# A helical minibinder against a molybdopterin synthase sulfur carrier

The starting design is a 94-residue minibinder that lays its second and third helices against the molybdopterin synthase sulfur carrier subunit of an unclassified Sutterella.

Target: MKIEVKYFALLREAVAVDSETIELEAAAATVNDVREKLCEDPSRRTAFETVKRIRAAVNGEMAPMTAEVKDGDVVAFFPPVTGG

Starting binder: SNRVTKEDVKKERKKLKKVVKKALKEEDLESFEEVVDKLGKAFEAAVLLYVRGDGPDYLKEIDKLYSKAQKIAKKGEYDKEFLKELLKVLEKYD

Structure prediction before any mutation:
């Protein structure tokens, strides 16, 4: 399946790209599986570890890391609202 | 459905504008921190709308301002020029 990933705010700055497309071989995946795939790249891993408690949305709706993703979905990652 | 609408984004922008004006008047760290919190909420609404294909120009501006606000807040500073910059952007999208 193909997933479009978008980054915002401090996370966008840490990753240094606005968006990217990734492929997952599984027929079923979660937001966490997307994150784990991205973090195979050491620079992405560092960005996700530096910007703690990252929030996610799937197709414009806030989603937990356990939320299901499907082929063609847009997953957004961004920092939490204030230390929150 | 908890889907964010254009009206939700506009409502959050109006709330943020009020808090910015308050912070410009009070000129203290507490009021600045309230701006940062409210800006974060306005930013989140803008992201959700943008991911669904709406509001790209507003999101691009608020995204940069939120990053800047978080850096200023980490330093524990009140920044009047930032508040003026933020207010100008909010008025542009009224």

Helix 2 covers the target's sheet and neighboring loops. Binder F43 and V47 lie on target F8 and F78, binder L48 and V51 sit around target G60, and binder E44 pairs with target R55. Helix 3 supplies much of the polar network, with binder D63 reaching target R12 and binder S67 and K71 reaching target E13.

All structures and binding effects here are computed, not measured. Each mutant is built on the baseline, the best design so far, and its swaps carry forward only if it improves on it.

## K41A/L48I

The K41A/L48I interaction is predicted to lose much of the starting design's strength. Binder K41 only grazes target V81, whereas L48 rests on target G60, E61 and M62. A β-branched isoleucine may fit there poorly, but the mutant has no reliable pose in which to check.

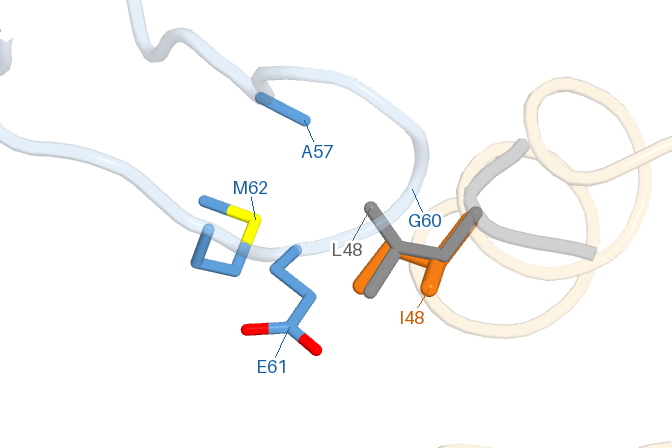
L48I near target G60, E61 and M62, with the old side chain gray, the new one orange and target residues blue. These views use one predicted model apiece and draw its polar contacts as dashes; the description keeps to bonds found in a majority of the models.

## G40E/Y66L

Adding G40E/Y66L should make binding far weaker, and again the placement is uncertain. Leucine cannot replace binder Y66's hydrogen bond to the target P80 backbone, while glutamate adds bulk and charge near target V81. Either could be responsible.

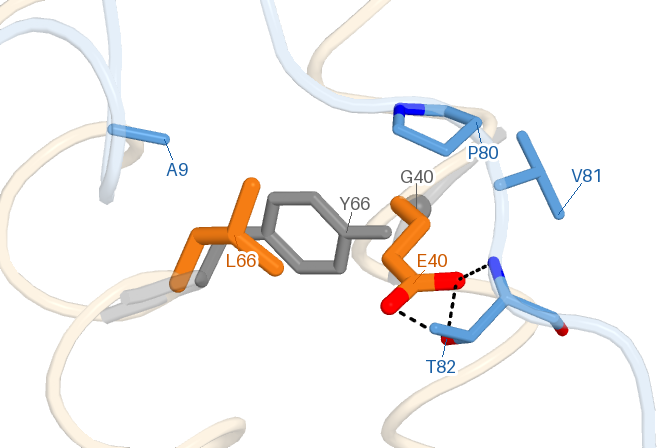
Y66L and G40E beside target A9, P80, V81 and T82.

## R3N/S67M

R3N/S67M presumably makes the binder inferior to the baseline. Binder position 3 loses its salt bridge to target E61. Methionine at 67 lies against target A9, L10 and E13, but lacks serine's hydrogen bonds to the last two. The added packing apparently does not repay these polar losses.

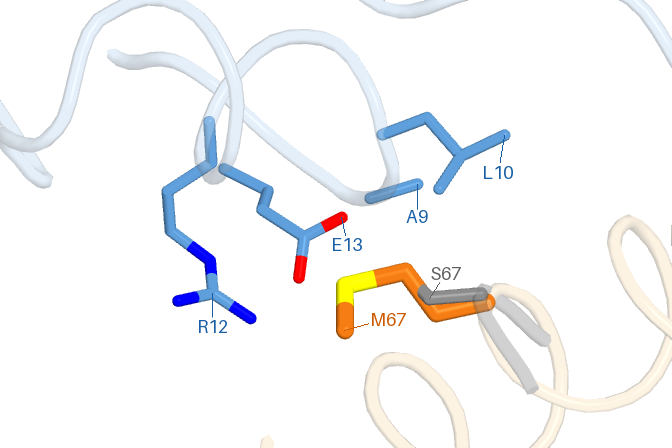
S67M among target A9, L10, R12 and E13.

## F43H

The modelled F43H interaction gains strength, making this the new baseline. The phenylalanine packs against target F8, A9 and F78, while histidine only brushes F8 and A9. Binder D63 now also touches target F8, so a smaller ring may let its neighbors settle, though the contacts do not really explain the gain.

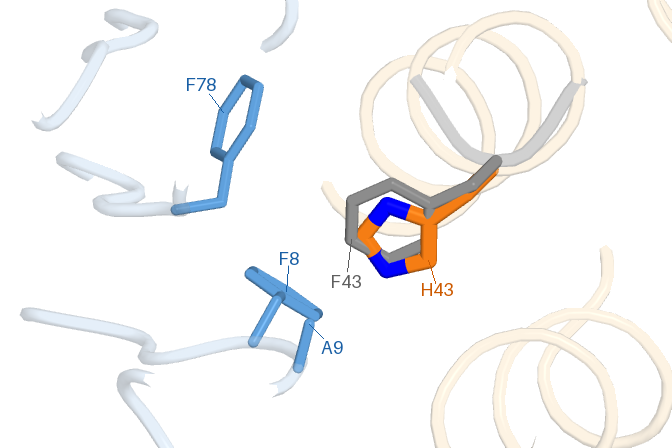
F43H beside target F8, A9 and F78.

## R52L/D63S/Q70M

Adding R52L/D63S/Q70M should weaken binding sharply. Leucine at 52 loses arginine's hydrogen bond to the target G60 backbone. Serine at 63 still bonds to the target A9 backbone but gives up the salt bridge to target R12 and the contact with target F8. Methionine at 70 touches target L10 and P79 just as glutamine does, leaving the other two swaps the likelier causes.

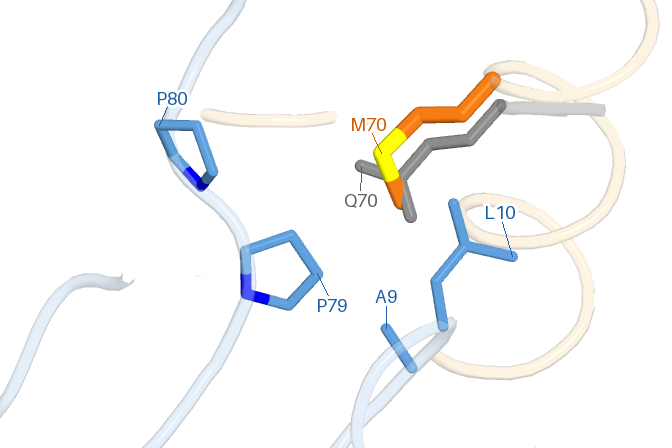
Q70M beside target A9, L10, P79 and P80.

## E44R

E44R presumably leaves the binder on par with the baseline, so it is not kept. The salt bridge to target R55 disappears, but arginine stays on target M62 and F78 and also reaches V81. Packing may matter more than charge here.

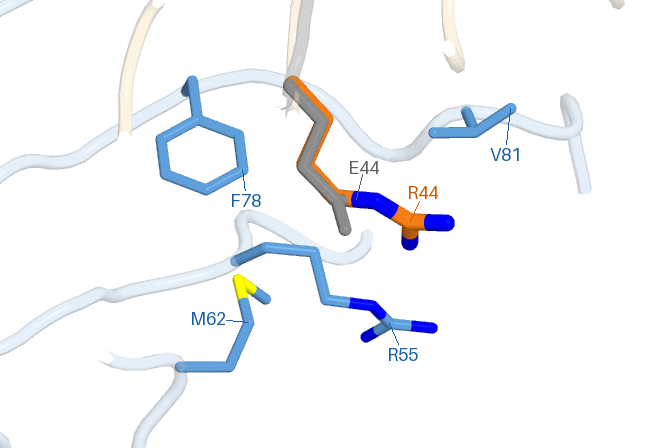
E44R among target R55, M62, F78 and V81.

## E44Q/V47F/L59D

The E44Q/V47F/L59D interaction is predicted to lose considerable strength. Phenylalanine at 47 extends beyond valine's partners, target F8 and F78, to K6, Y7 and A76. Yet binder Y50 and the new D59 come off target F8, and glutamine at 44 trades target R55 and M62 for F8 and V81. Despite new polar contacts to target K6 and D18, crowding and added charge near F8 probably unsettle the interface.

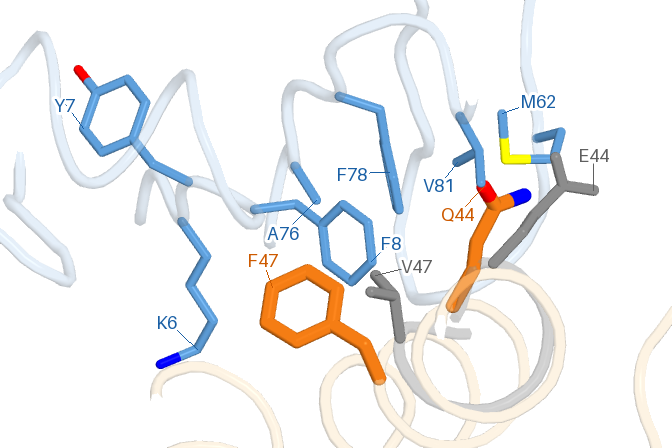
V47F and E44Q near target K6, F8, M62, F78 and V81.

## Q70M/K71R

Adding Q70M/K71R should tighten binding, and both swaps join the baseline. Methionine keeps glutamine's contacts with target L10 and P79, offering them a less polar partner. Arginine retains the salt bridge to target E13 while leaving L10, and binder S67 picks up a hydrogen bond to the target L10 backbone. The credit cannot be divided between the swaps.

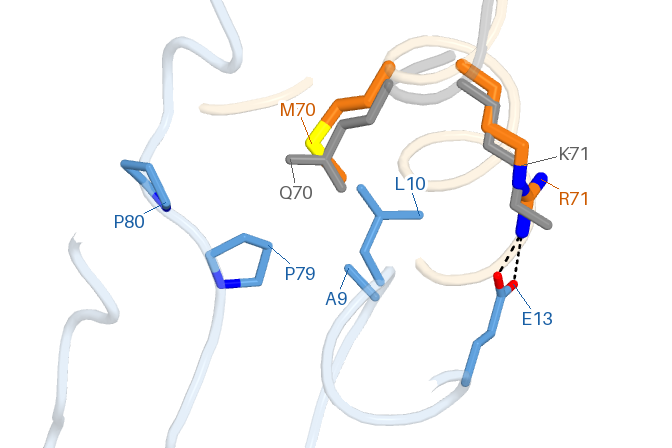
Q70M and K71R beside target L10, E13 and P79.

## L48K/R52H/D63V

L48K/R52H/D63V presumably makes the binder far inferior, with no dependable pose. The swaps put charge on target G60 and M62, shorten the side chain that bonds to the target G60 backbone, and remove the acid facing target R12. Any of these could contribute.

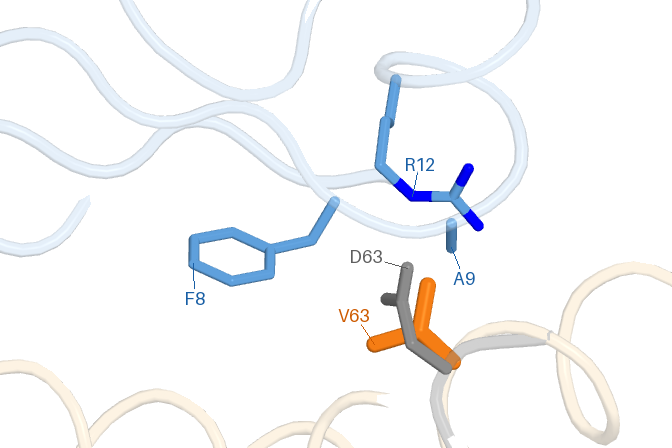
D63V, laid onto the baseline's pose, near target F8, A9 and R12.

## L48G/L59M/D63G

The L48G/L59M/D63G interaction is expected to lose a great deal of strength, and its geometry is unresolved. The glycines remove the side chains serving target M62 and R12, and may also loosen both helices. Their effect could mask that of the milder leucine-to-methionine swap beside target F8.

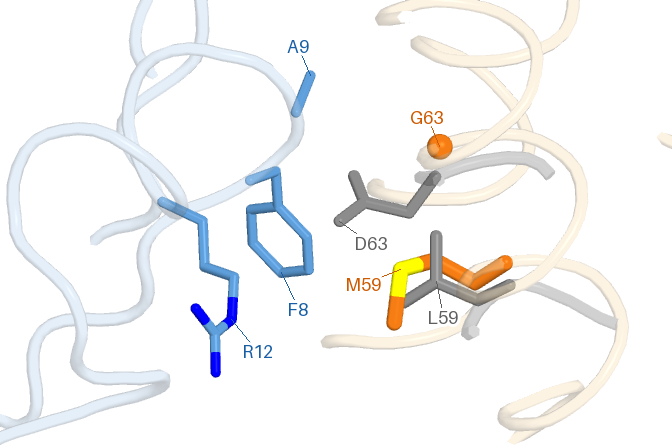
D63G and L59M near target F8, A9 and R12.

## D63W/R71K

Adding D63W/R71K should make binding much weaker. Lysine at 71, the original residue, still pairs with target E13 and regains target L10. Tryptophan lies against target A9 and R12 but forms neither aspartate's hydrogen bond nor its salt bridge. Like the other mutants at 63, this suggests the acid is hard to replace.

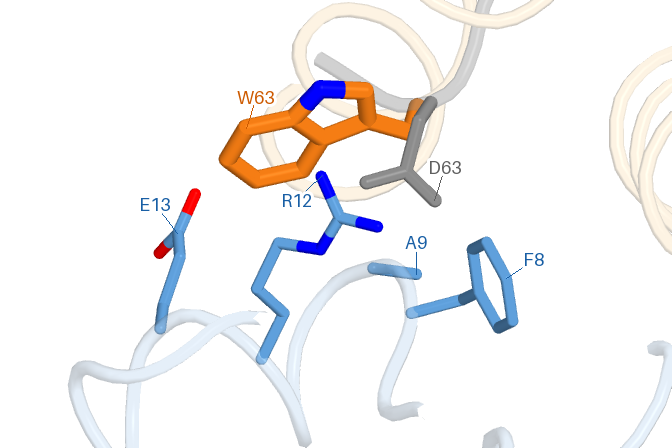
D63W beside target F8, A9, R12 and E13.

## H43E

H43E presumably leaves the binder well below the baseline. Glutamate grazes only target F8, where histidine also reaches A9, and binder Y66 loses a hydrogen bond to the target V81 backbone. Since phenylalanine and histidine both fare better, the likely problem is a charge in a largely nonpolar site.

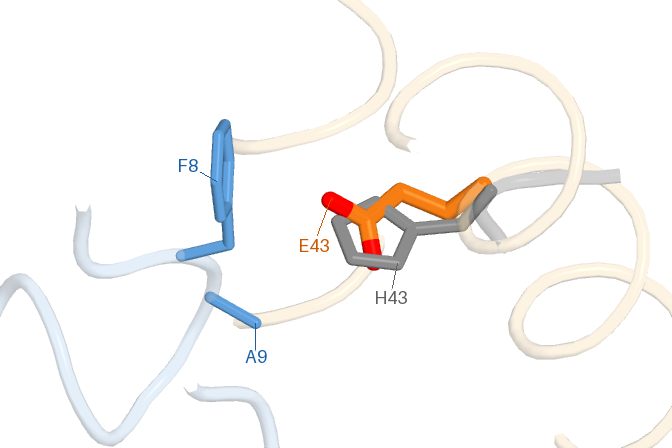
H43E beside target F8 and A9.

## D37V/L48K/Y66K

The computed D37V/L48K/Y66K interaction loses much of its strength, though the contacts change little. Valine at 37 settles on target T82, and lysine at 66 keeps tyrosine's hydrogen bonds to the target P80 and V81 backbone. Lysine at 48 still meets target G60 and M62, but partly burying its charge there could be costly.

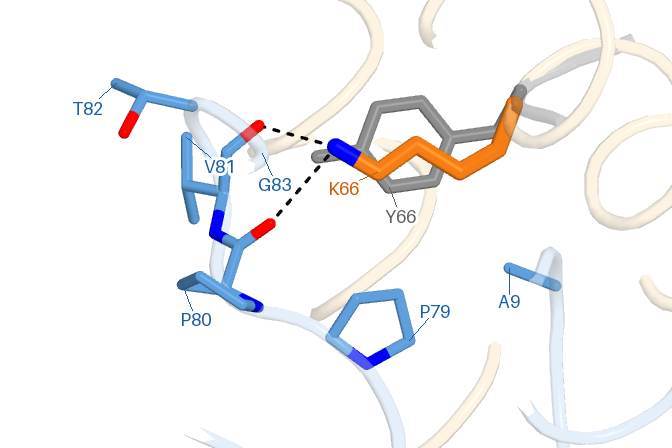
Y66K near target A9, P80, V81 and T82.

## D37E/K41Y/E44R

Adding D37E/K41Y/E44R should strengthen binding, and this mutant becomes the baseline. Glutamate at 37 reaches target G83 and tyrosine at 41 rests on target V81, where the old residues barely meet the target's tail. Arginine at 44 covers target M62 and F78, despite the like charge of target R55 nearby, and binder Y66 loses its hydrogen bonds to the tail. E44R alone was neutral earlier, so better tail packing is a plausible source of the gain.

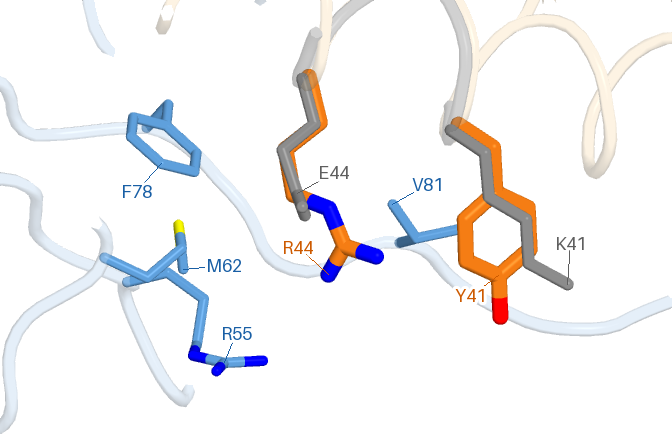
E44R and K41Y among target R55, M62, F78 and V81.

## E37M/L48Y

E37M/L48Y presumably makes the binder far worse than the baseline. Methionine at 37 abandons target G83. Tyrosine at 48 adds target A57 and F78 to leucine's contacts, but binder R44 leaves target F78 and binder R52 leaves target G60. The ring may be displacing its neighbors.

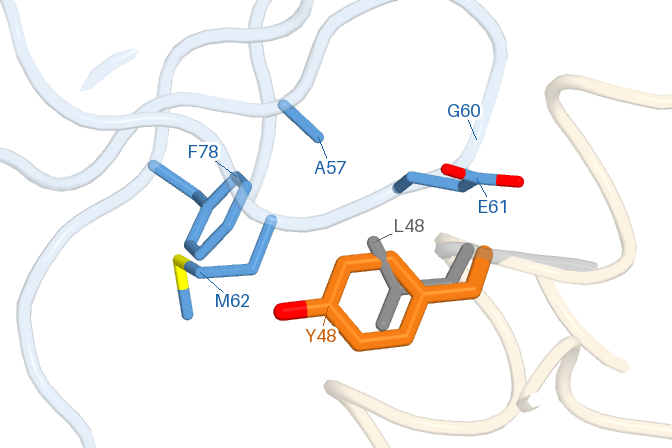
L48Y among target A57, G60, M62 and F78.

## E37A/R44Y/Y50E

The E37A/R44Y/Y50E interaction is predicted to fall far short of the baseline's strength. Alanine at 37 no longer reaches target G83, while tyrosine at 44 keeps arginine's packing on target M62 and F78. Glutamate replaces a ring against target F8, and binder L59 loses touch with that residue, again suggesting that added charge sits badly there.

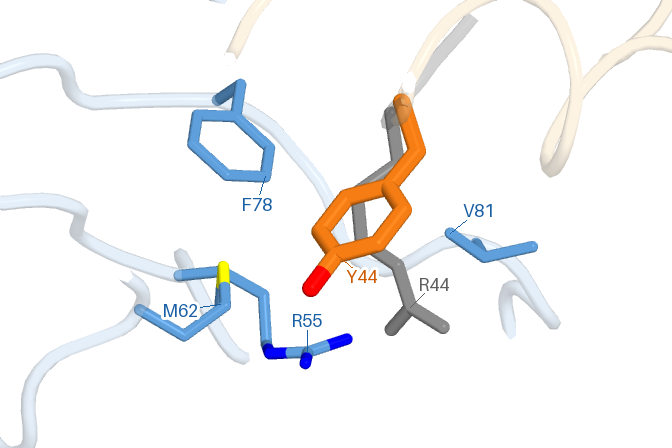
R44Y beside target R55, M62, F78 and V81.

## The resulting design

The best design carries D37E/K41Y/F43H/E44R/Q70M/K71R. It is predicted to bind far better than the start, with a confidently modelled interface.

Final binder: SNRVTKEDVKKERKKLKKVVKKALKEEDLESFEEVVEKLGYAHRAAVLLYVRGDGPDYLKEIDKLYSKAMRIAKKGEYDKEFLKELLKVLEKYD

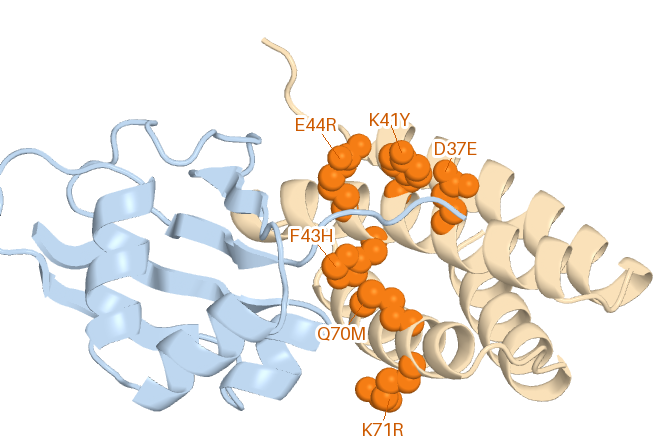
The final complex, with the target pale blue, the binder pale orange and side chains changed from the start as orange spheres.

## What this target wants

The predictions favor mostly nonpolar cover for target F8, F78 and the G60 loop, supplied by binder V47, L48, Y50, V51 and L59. Histidine is preferred at binder 43. Position 44 accepts glutamate or arginine, both of which pack on target M62 and F78.

Beside that patch, they favor specific polar partners: binder D63 for target R12 and the A9 backbone, S67 and R71 for target E13, and R3 for target E61. Binder M70 covers target L10, while E37 and Y41 meet the target's tail.

They disfavor glutamate at binder 43 and, less certainly, new charges at 50 or 59, a large ring at 47, and replacing L48, R52, D63 or Y66. Those latter swaps all came with others, so the evidence is strongest for L48 and D63, where varied replacements consistently accompany large predicted losses.